Mutational refinement of a nanobody against a YhcH/YjgK/YiaL family protein

A protein surface rich in charged side chains poses a chemical problem, because a binder must replace the water around those charges with partners of comparable worth. The site considered here, on a YhcH/YjgK/YiaL family protein from unclassified Bdellovibrionales, mixed many acidic residues with a few basic and apolar ones across helix, loop and strand. All structures and outcomes below were computed by structure prediction, and none was measured in an assay.

Target sequence: MIYDLQKNWSVYFDSPLWKEIGRFVSSLSADVEEGEHEIGRSGVIGRVSSNQTRSRSGAKPEAHNQFIDIQIVLTGEEIILCQPREFCRTSDPYVSERDVEFFYPDAGIPGVELRLVPGAFAIFYPQDAHTPLLMPRNQAELVKKIVIKVPVGAAI

Starting nanobody (VHH): QVQLVESGGGSVQAGGSLRLSCAASGSTSDILVYGWFRQAPGKEREGVAALLIDLDVRYYANSVKGRFTVSLDNAKNTVYLQMNSLKPEDTALYYCAAAEKESLLGLRPENYAYWGQGTQVTVSA

Predicted structure:
């Protein structure tokens, strides 16, 4: 799991693929069109959408096997909880068609709370169970975000 | 300075495929974005797909994701829209457009300086 400011992208990434993704990230603005963006030729896909933040109560952690998640807020804010996948107990077994497994929420599992704001980024690898779209304040708010999916096989 | 000519429209049954072509001529070396738009009778023109050349980004409206693919043949200065799994809702006049300025608002018609005359696509149930 990585959490940092977008201006620090080159601290973590030096490969041609990640530099290409970095150029795309640098071109993002709050008014980017919602929908699916194919980035380069390696199967990297960014989806821009607007969502309401949700209560932590009953929100399930999720993890992926085939893709690395890059999560970036364009407008608004959200909390994302991240816990080691190995410590989580599966509630919904992995489904390859959606590349997702769900886990029981458990505040007793050690982890981190990430506050995503414009200008920051977070990266979740397959070993990172994450619970996105949580309220930063005790009220549902609209957040515009992009989730960039990077195939694990292309991420070398 | 840029001329765009669409072709490849026609009639097809639902579930079928068509490939639209857009031949670009004139001062094409300054073009940074190509877009496909459509307008059904009684509806506003809507963005379908865009190709950002320098960023090497392609993006699609939610209504066509997974079914349509935009591509560019630089040698022929020709942009394609491959349309698969066509639905009656895809019936429209399809326009090719081009711009000299890159923008991630590529589904907004006001960002495009050059337009083709359009090619009709009709999808029957």
């Amino acid at each position: 799991m990585i959490y940092d400011l977008q201006k620090n992208w080159s601290v973590y990434f030096d490969s041609p693929l990640w530099k290409e993704i970095g150029r795309f990230v640098s071109s993002l603005s709050a008014d980017v069109e919602e929908g699916e963006h194919e980035i380069g030729r390696s199967g990297v896909i960014g989806r821009v959408s607007s969502n309401q933040t949700r209560s932590r109560s009953g929100a399930k952690p999720e993890a992926h096997n085939q893709f690395i998640d890059i999560q970036i807020v364009l407008t608004g804010e959200e909390i994302i909880l991240c816990q080691p996948r190995e410590f989580c107990r599966t509630s919904d077994p992995y489904v390859s068609e959606r590349d997702v497994e769900f886990f029981y929420p458990d505040a007793g599992i050690p982890g981190v709370e990430l506050r995503l704001v414009p200008g920051a980024f977070a990266i979740f690898y397959p070993q990172d169970a994450h619970t996105p779209l949580l309220m930063p304040r005790n009220q549902a708010e609209l957040v515009k975000k992009i989730v960039i999916k990077v195939p694990v096989g292309a991420a070398i | 300075q840029v001329q765009l000519v669409e072709s490849g429209g026609g009639s097809v049954q639902a579930g079928g495929s068509l490939r639209l072509s857009c031949a670009a001529s004139g001062s094409t070396s300054d073009i940074l974005v190509y877009g496909w738009f459509r307008q059904a009778p009684g509806k506003e023109r809507e963005g379908v797909a865009a190709l950002l050349i320098d960023l090497d980004v392609r993006y699609y409206a939610n209504s066509v994701k997974g079914r349509f693919t935009v591509s560019l043949d630089n040698a022929k200065n020709t942009v394609y829209l491959q349309m698969n799994s066509l639905k009656p809702e895809d019936t429209a006049l399809y326009y090719c457009a081009a711009a000299e300025k890159e923008s991630l608002l590529g589904l907004r018609p006001e960002n495009y300086a050059y337009w083709g005359q359009g090619t009709q696509v009709t999808v029957s149930a």

Numbering runs sequentially along each chain and follows no antibody convention. All mutations were in the binder, and each candidate was built on and compared with the current lead, initially the starting design.

Candidate 1. R58A removed a long, basic side chain from CDR2. The starting design could not be placed reliably on the target, so R58 had no assignable partners. Predicted engagement of the target waned, and the mutation was dropped. The variant's placement was equally uncertain, leaving no structural explanation.

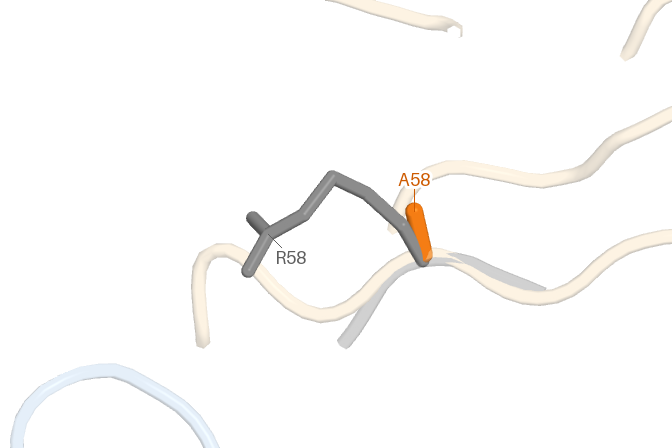
R58A, with the old binder overlaid on the new pose and no target residue near enough to draw; close-ups show old side chains in gray, new ones in orange and target residues in blue. Dashes in these pictures mark polar contacts in a single prediction; the text counts only contacts that most of the models share.

Candidate 2. D56Q exchanged a CDR2 carboxylate, also without known partners, for a longer neutral amide. The binder with D56Q was predicted to underperform the current lead and was set aside. No dependable binding mode emerged to show why.

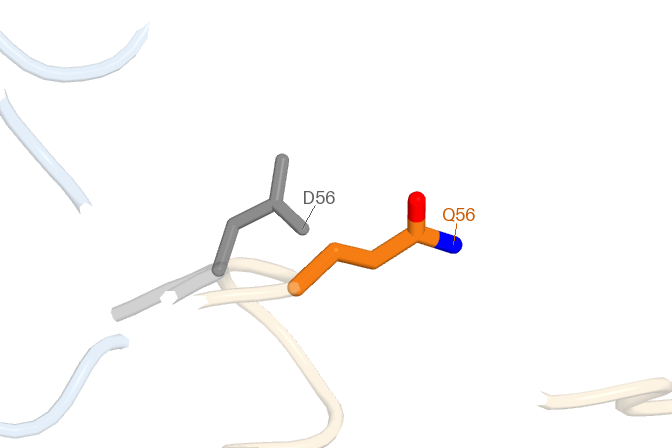
D56Q, with the old binder overlaid on the new pose and no target residue within drawing range.

Candidate 3. V57Y put a large aromatic ring in place of a small branched CDR2 residue whose contacts were undefined. With V57Y installed, the nanobody was expected to be an inferior binder, and valine stayed. The complex remained unresolved, so crowding was only a conjecture.

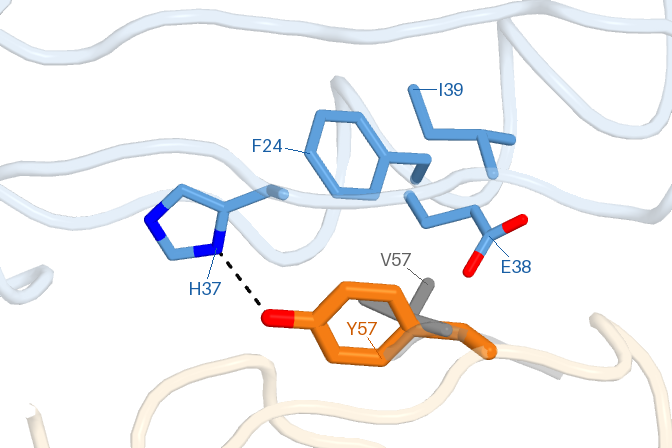
V57Y, shown with target F24, H37, E38 and I39.

Candidate 4. L105Y introduced a phenol into CDR3, at a leucine with no established contacts. Modelled engagement weakened, and the current lead was kept. Again there was no trustworthy geometry to interpret.

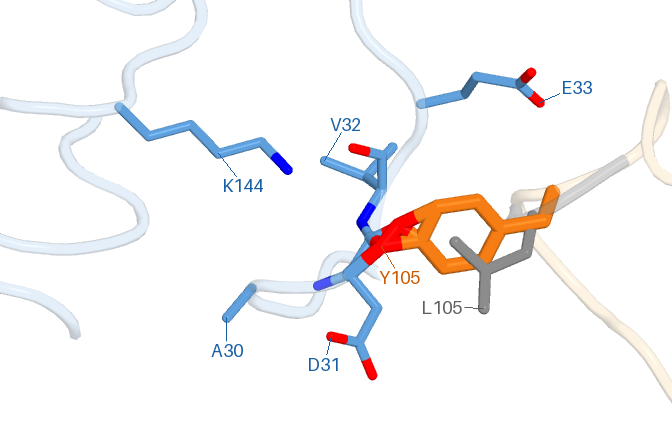
L105Y, shown with target D31, V32, E33 and K144.

Candidate 5. R108Y traded a positive charge in CDR3, as yet without an identified partner, for an aromatic ring. This binder was predicted to fall short of the current lead and was discarded. Losing a cation might matter near an acidic surface, but the placement was too uncertain to tell.

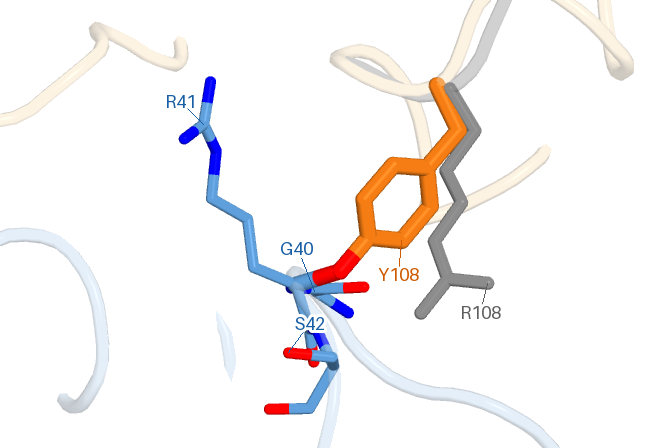
R108Y, with the old binder overlaid on the new pose, beside target G40, R41 and S42.

Candidate 6. Y59L replaced a CDR2 tyrosine, whose partners were likewise unknown, with a smaller aliphatic residue. With Y59L in place, the nanobody was predicted to be a superior binder, and it became the current lead. A credible complex now appeared, with L59 resting against target E33 and H37. The smaller side chain may have let the loops settle in this background, although there was no reliable earlier structure for comparison.

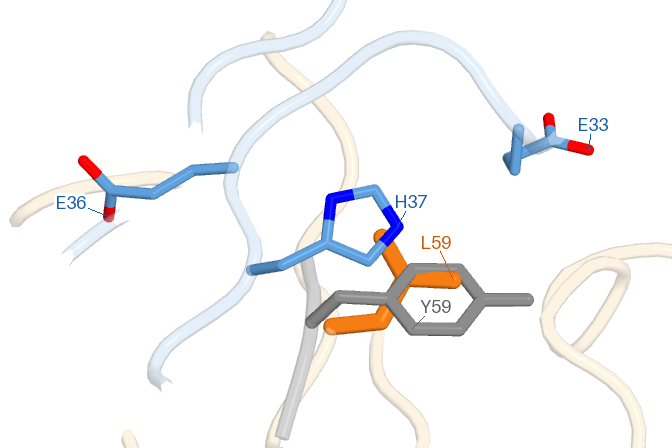
Y59L, shown with target E33, E36 and H37.

Candidate 7. L59Y/R108K restored the tyrosine and changed the CDR3 cation. In the current lead, L59 lay against target E33 and H37, while R108 formed a salt bridge with E33. Predicted engagement fell sharply, and the pair was rejected. The defined binding mode vanished, but the loss could not be apportioned between the mutations.

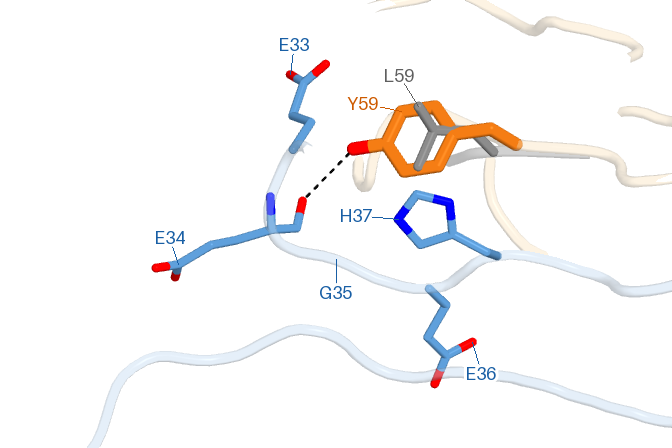
The L59Y mutation of this pair, shown with target E33, E34, G35, E36 and H37.

Candidate 8. D56Q was tried on the Y59L background. Here D56 nestled against target G40 and R41, with a main-chain hydrogen bond to the former and a salt bridge to the latter, but also lay near the like-charged E20. The variant was predicted to underperform the current lead, so aspartate was retained. The binder no longer had a reliable position. Glutamine cannot form the ion pair, and that loss probably outweighed any relief of repulsion.

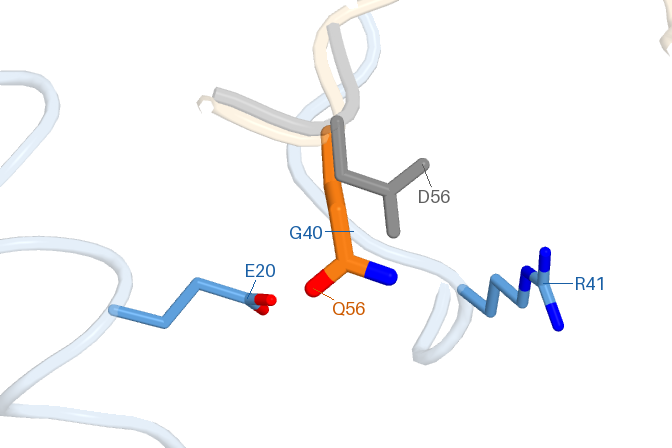
D56Q, shown with target E20, G40 and R41.

Candidate 9. L105Y was also revisited, now that L105 sat against the target loop at D31, V32 and E33. With tyrosine installed, the nanobody was expected to be a far inferior binder, and it was not pursued. No convincing complex remained. A larger, more rigid side chain may have fitted poorly against this loop, in keeping with the earlier result at this position.

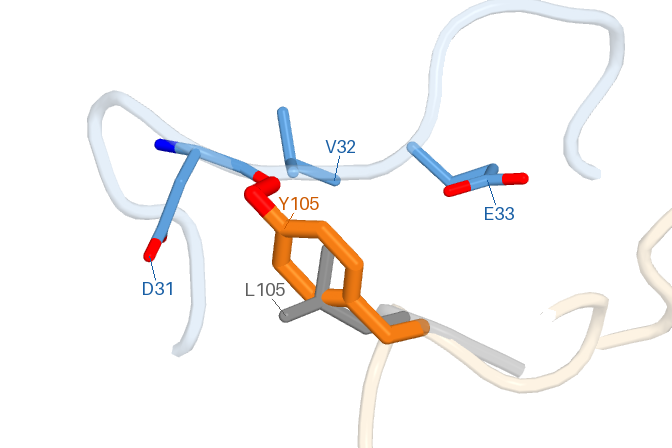
L105Y, shown with target D31, V32 and E33.

Candidate 10. L104A truncated a CDR3 leucine that leaned on target F24, S27, L28 and V32. Predicted engagement intensified greatly, and the variant became the current lead. A104 made no persistent contact with the target. Elsewhere, binder L55 gained contact with target F24, and D56 was no longer close to target E20, while R58 lost its packing with target R41 and L105 with target D31. The leucine, despite its apolar contacts, may have propped the binder in a less favorable orientation.

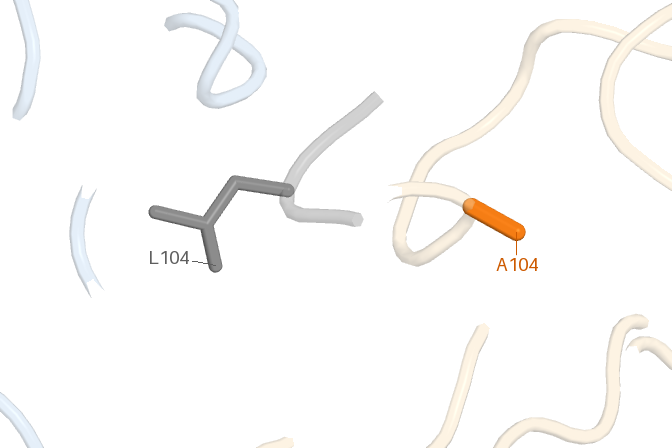
L104A, with the old binder overlaid on the new pose and no target residue close enough to draw.

Candidate 11. V57L/R108K altered both CDR2 and CDR3. V57 was seated among target F24, H37 and I39, whereas R108 only grazed E33 in this lead. The double mutant was predicted to bind far more weakly than the current lead and was abandoned. Its position on the target became indeterminate. Leucine may have overfilled a space suited to valine, which would agree with V57Y, but the lysine could also have been responsible.

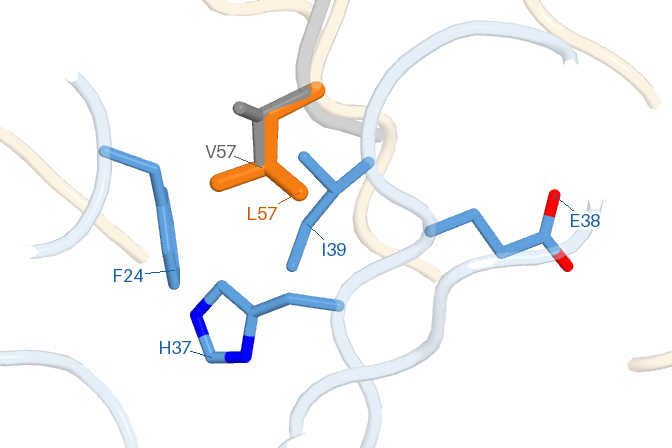
The V57L mutation of this pair, with the variant overlaid on the earlier pose, beside target F24, H37, E38 and I39.

Candidate 12. L59Y was next made alone, with A104 present and L59 still contacting target E33 and H37. With the tyrosine restored, the nanobody was predicted to be a superior binder and took over as the current lead. Y59 kept those contacts, extended to target G35 and hydrogen-bonded to the backbone of E34. Since leucine had been preferred alongside L104, the ring and hydroxyl presumably paid off only once truncation at 104 had let the binder reseat.

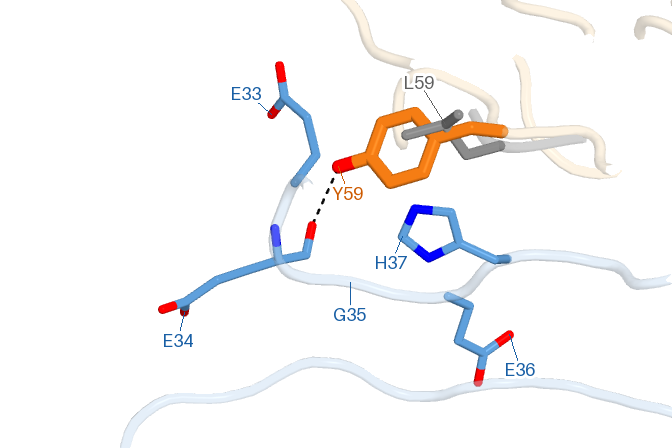
L59Y, shown with target E33, E34, G35, E36 and H37.

Candidate 13. R108K was then tested by itself. In the current lead, R108 lay against target E33 and formed a salt bridge with it. Computed engagement waned, so arginine was kept. K108 merely brushed E33, and the salt bridge was gone. Charge alone was apparently insufficient, perhaps because the longer arginine, with its broad guanidinium group, reached the carboxylate more readily.

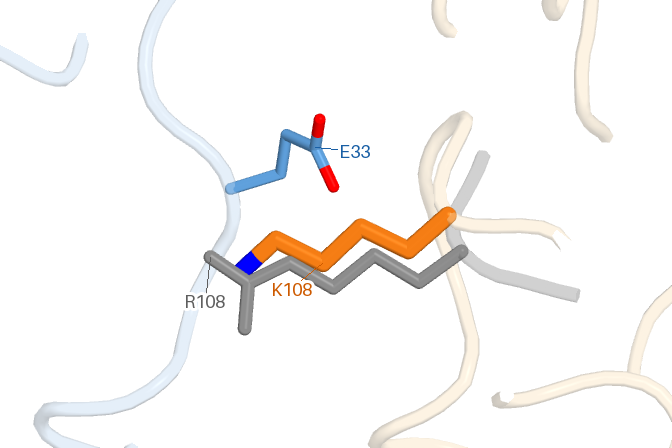
R108K, shown with target E33.

Candidate 14. E102R/L107V reversed a charge and shortened an aliphatic side chain in CDR3. E102 had only fleeting contact with target S27, and the backbone of L107 hydrogen-bonded to target E33. The binder with both mutations was predicted to outbind the current lead and replaced it. R102 and V107 reproduced the old contacts. Binder L105 gained contact with target H37, L55 left F24, and R58 moved against target R41 despite their like charges. These shifts did not clearly explain the gain. A more positive CDR3 might suit the acidic site, but neither mutation could be credited alone.

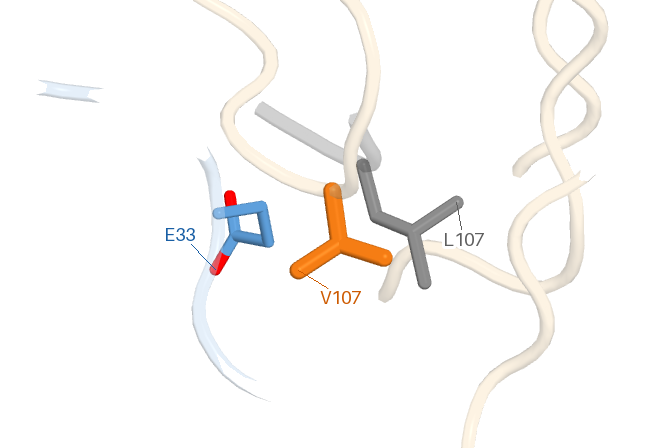
The L107V mutation of this pair, shown with target E33.

Candidate 15. R102Q neutralized the new arginine, which only skimmed target S27. With R102Q installed, the nanobody was expected to be an inferior binder, and R102 was retained. Q102 touched S27 just as lightly. Binder K65 gained packing with target E36 and R108 a salt bridge with target D31, but V107 lost its backbone hydrogen bond to E33. Arginine may therefore have acted indirectly, through longer-range attraction or the conformation of the loop.

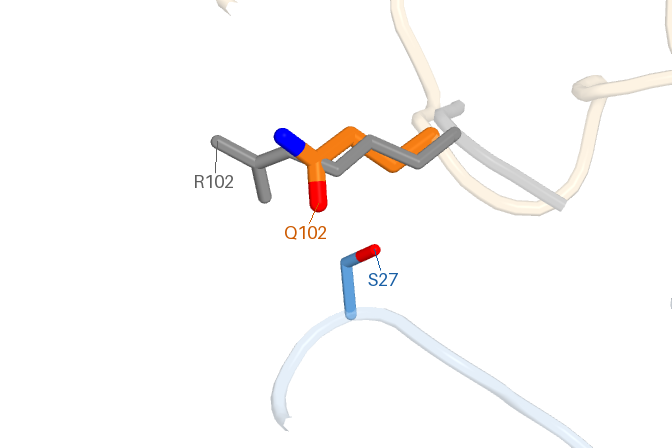
R102Q, shown with target S27.

The best design overall was candidate 14, which was predicted to bind far better than the start and gave a confidently modelled interface. It carried E102R/L104A/L107V, position 59 having returned to its original tyrosine.

Final sequence: QVQLVESGGGSVQAGGSLRLSCAASGSTSDILVYGWFRQAPGKEREGVAALLIDLDVRYYANSVKGRFTVSLDNAKNTVYLQMNSLKPEDTALYYCAAAEKRSALGVRPENYAYWGQGTQVTVSA

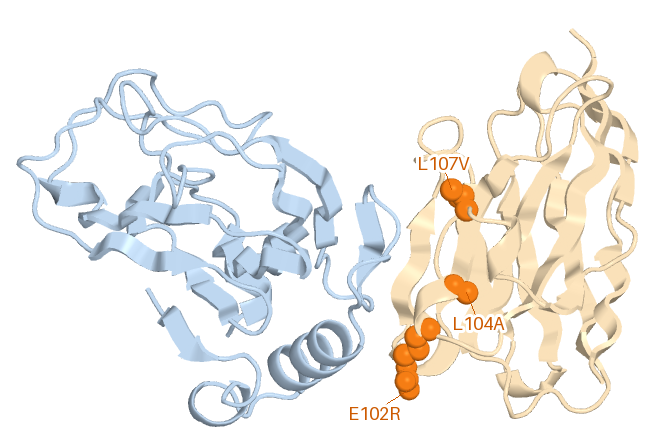
The final complex, with the target in pale blue, the binder in pale orange and the side chains that differ from the start as orange spheres.

The predictions favored a binder whose CDR2 ran along the target's E38 to G40 segment, held by main-chain hydrogen bonds from D56 and R58. They favored an acid at binder position 56 to pair with target R41, and a compact apolar residue at 57 against F24, H37 and I39. Basic side chains met the target's acids, with R58 at E38, framework K65 at E36 and R108 at E33. Binder L55 against target R23 and Y60 against E38 added packing, although neither they nor K65 were varied.

In CDR3, the models preferred a small residue at 104, leucine at 105 beside target H37, and arginine over glutamine at 102, with the backbone at 107 bonded to E33. Tyrosine at 59 was favored for reaching the E34 backbone, but only with alanine at 104. The changes they disfavored were neutralizing 56, 58 or 102, placing tyrosine at 57 or 105, and replacing R108, even with lysine.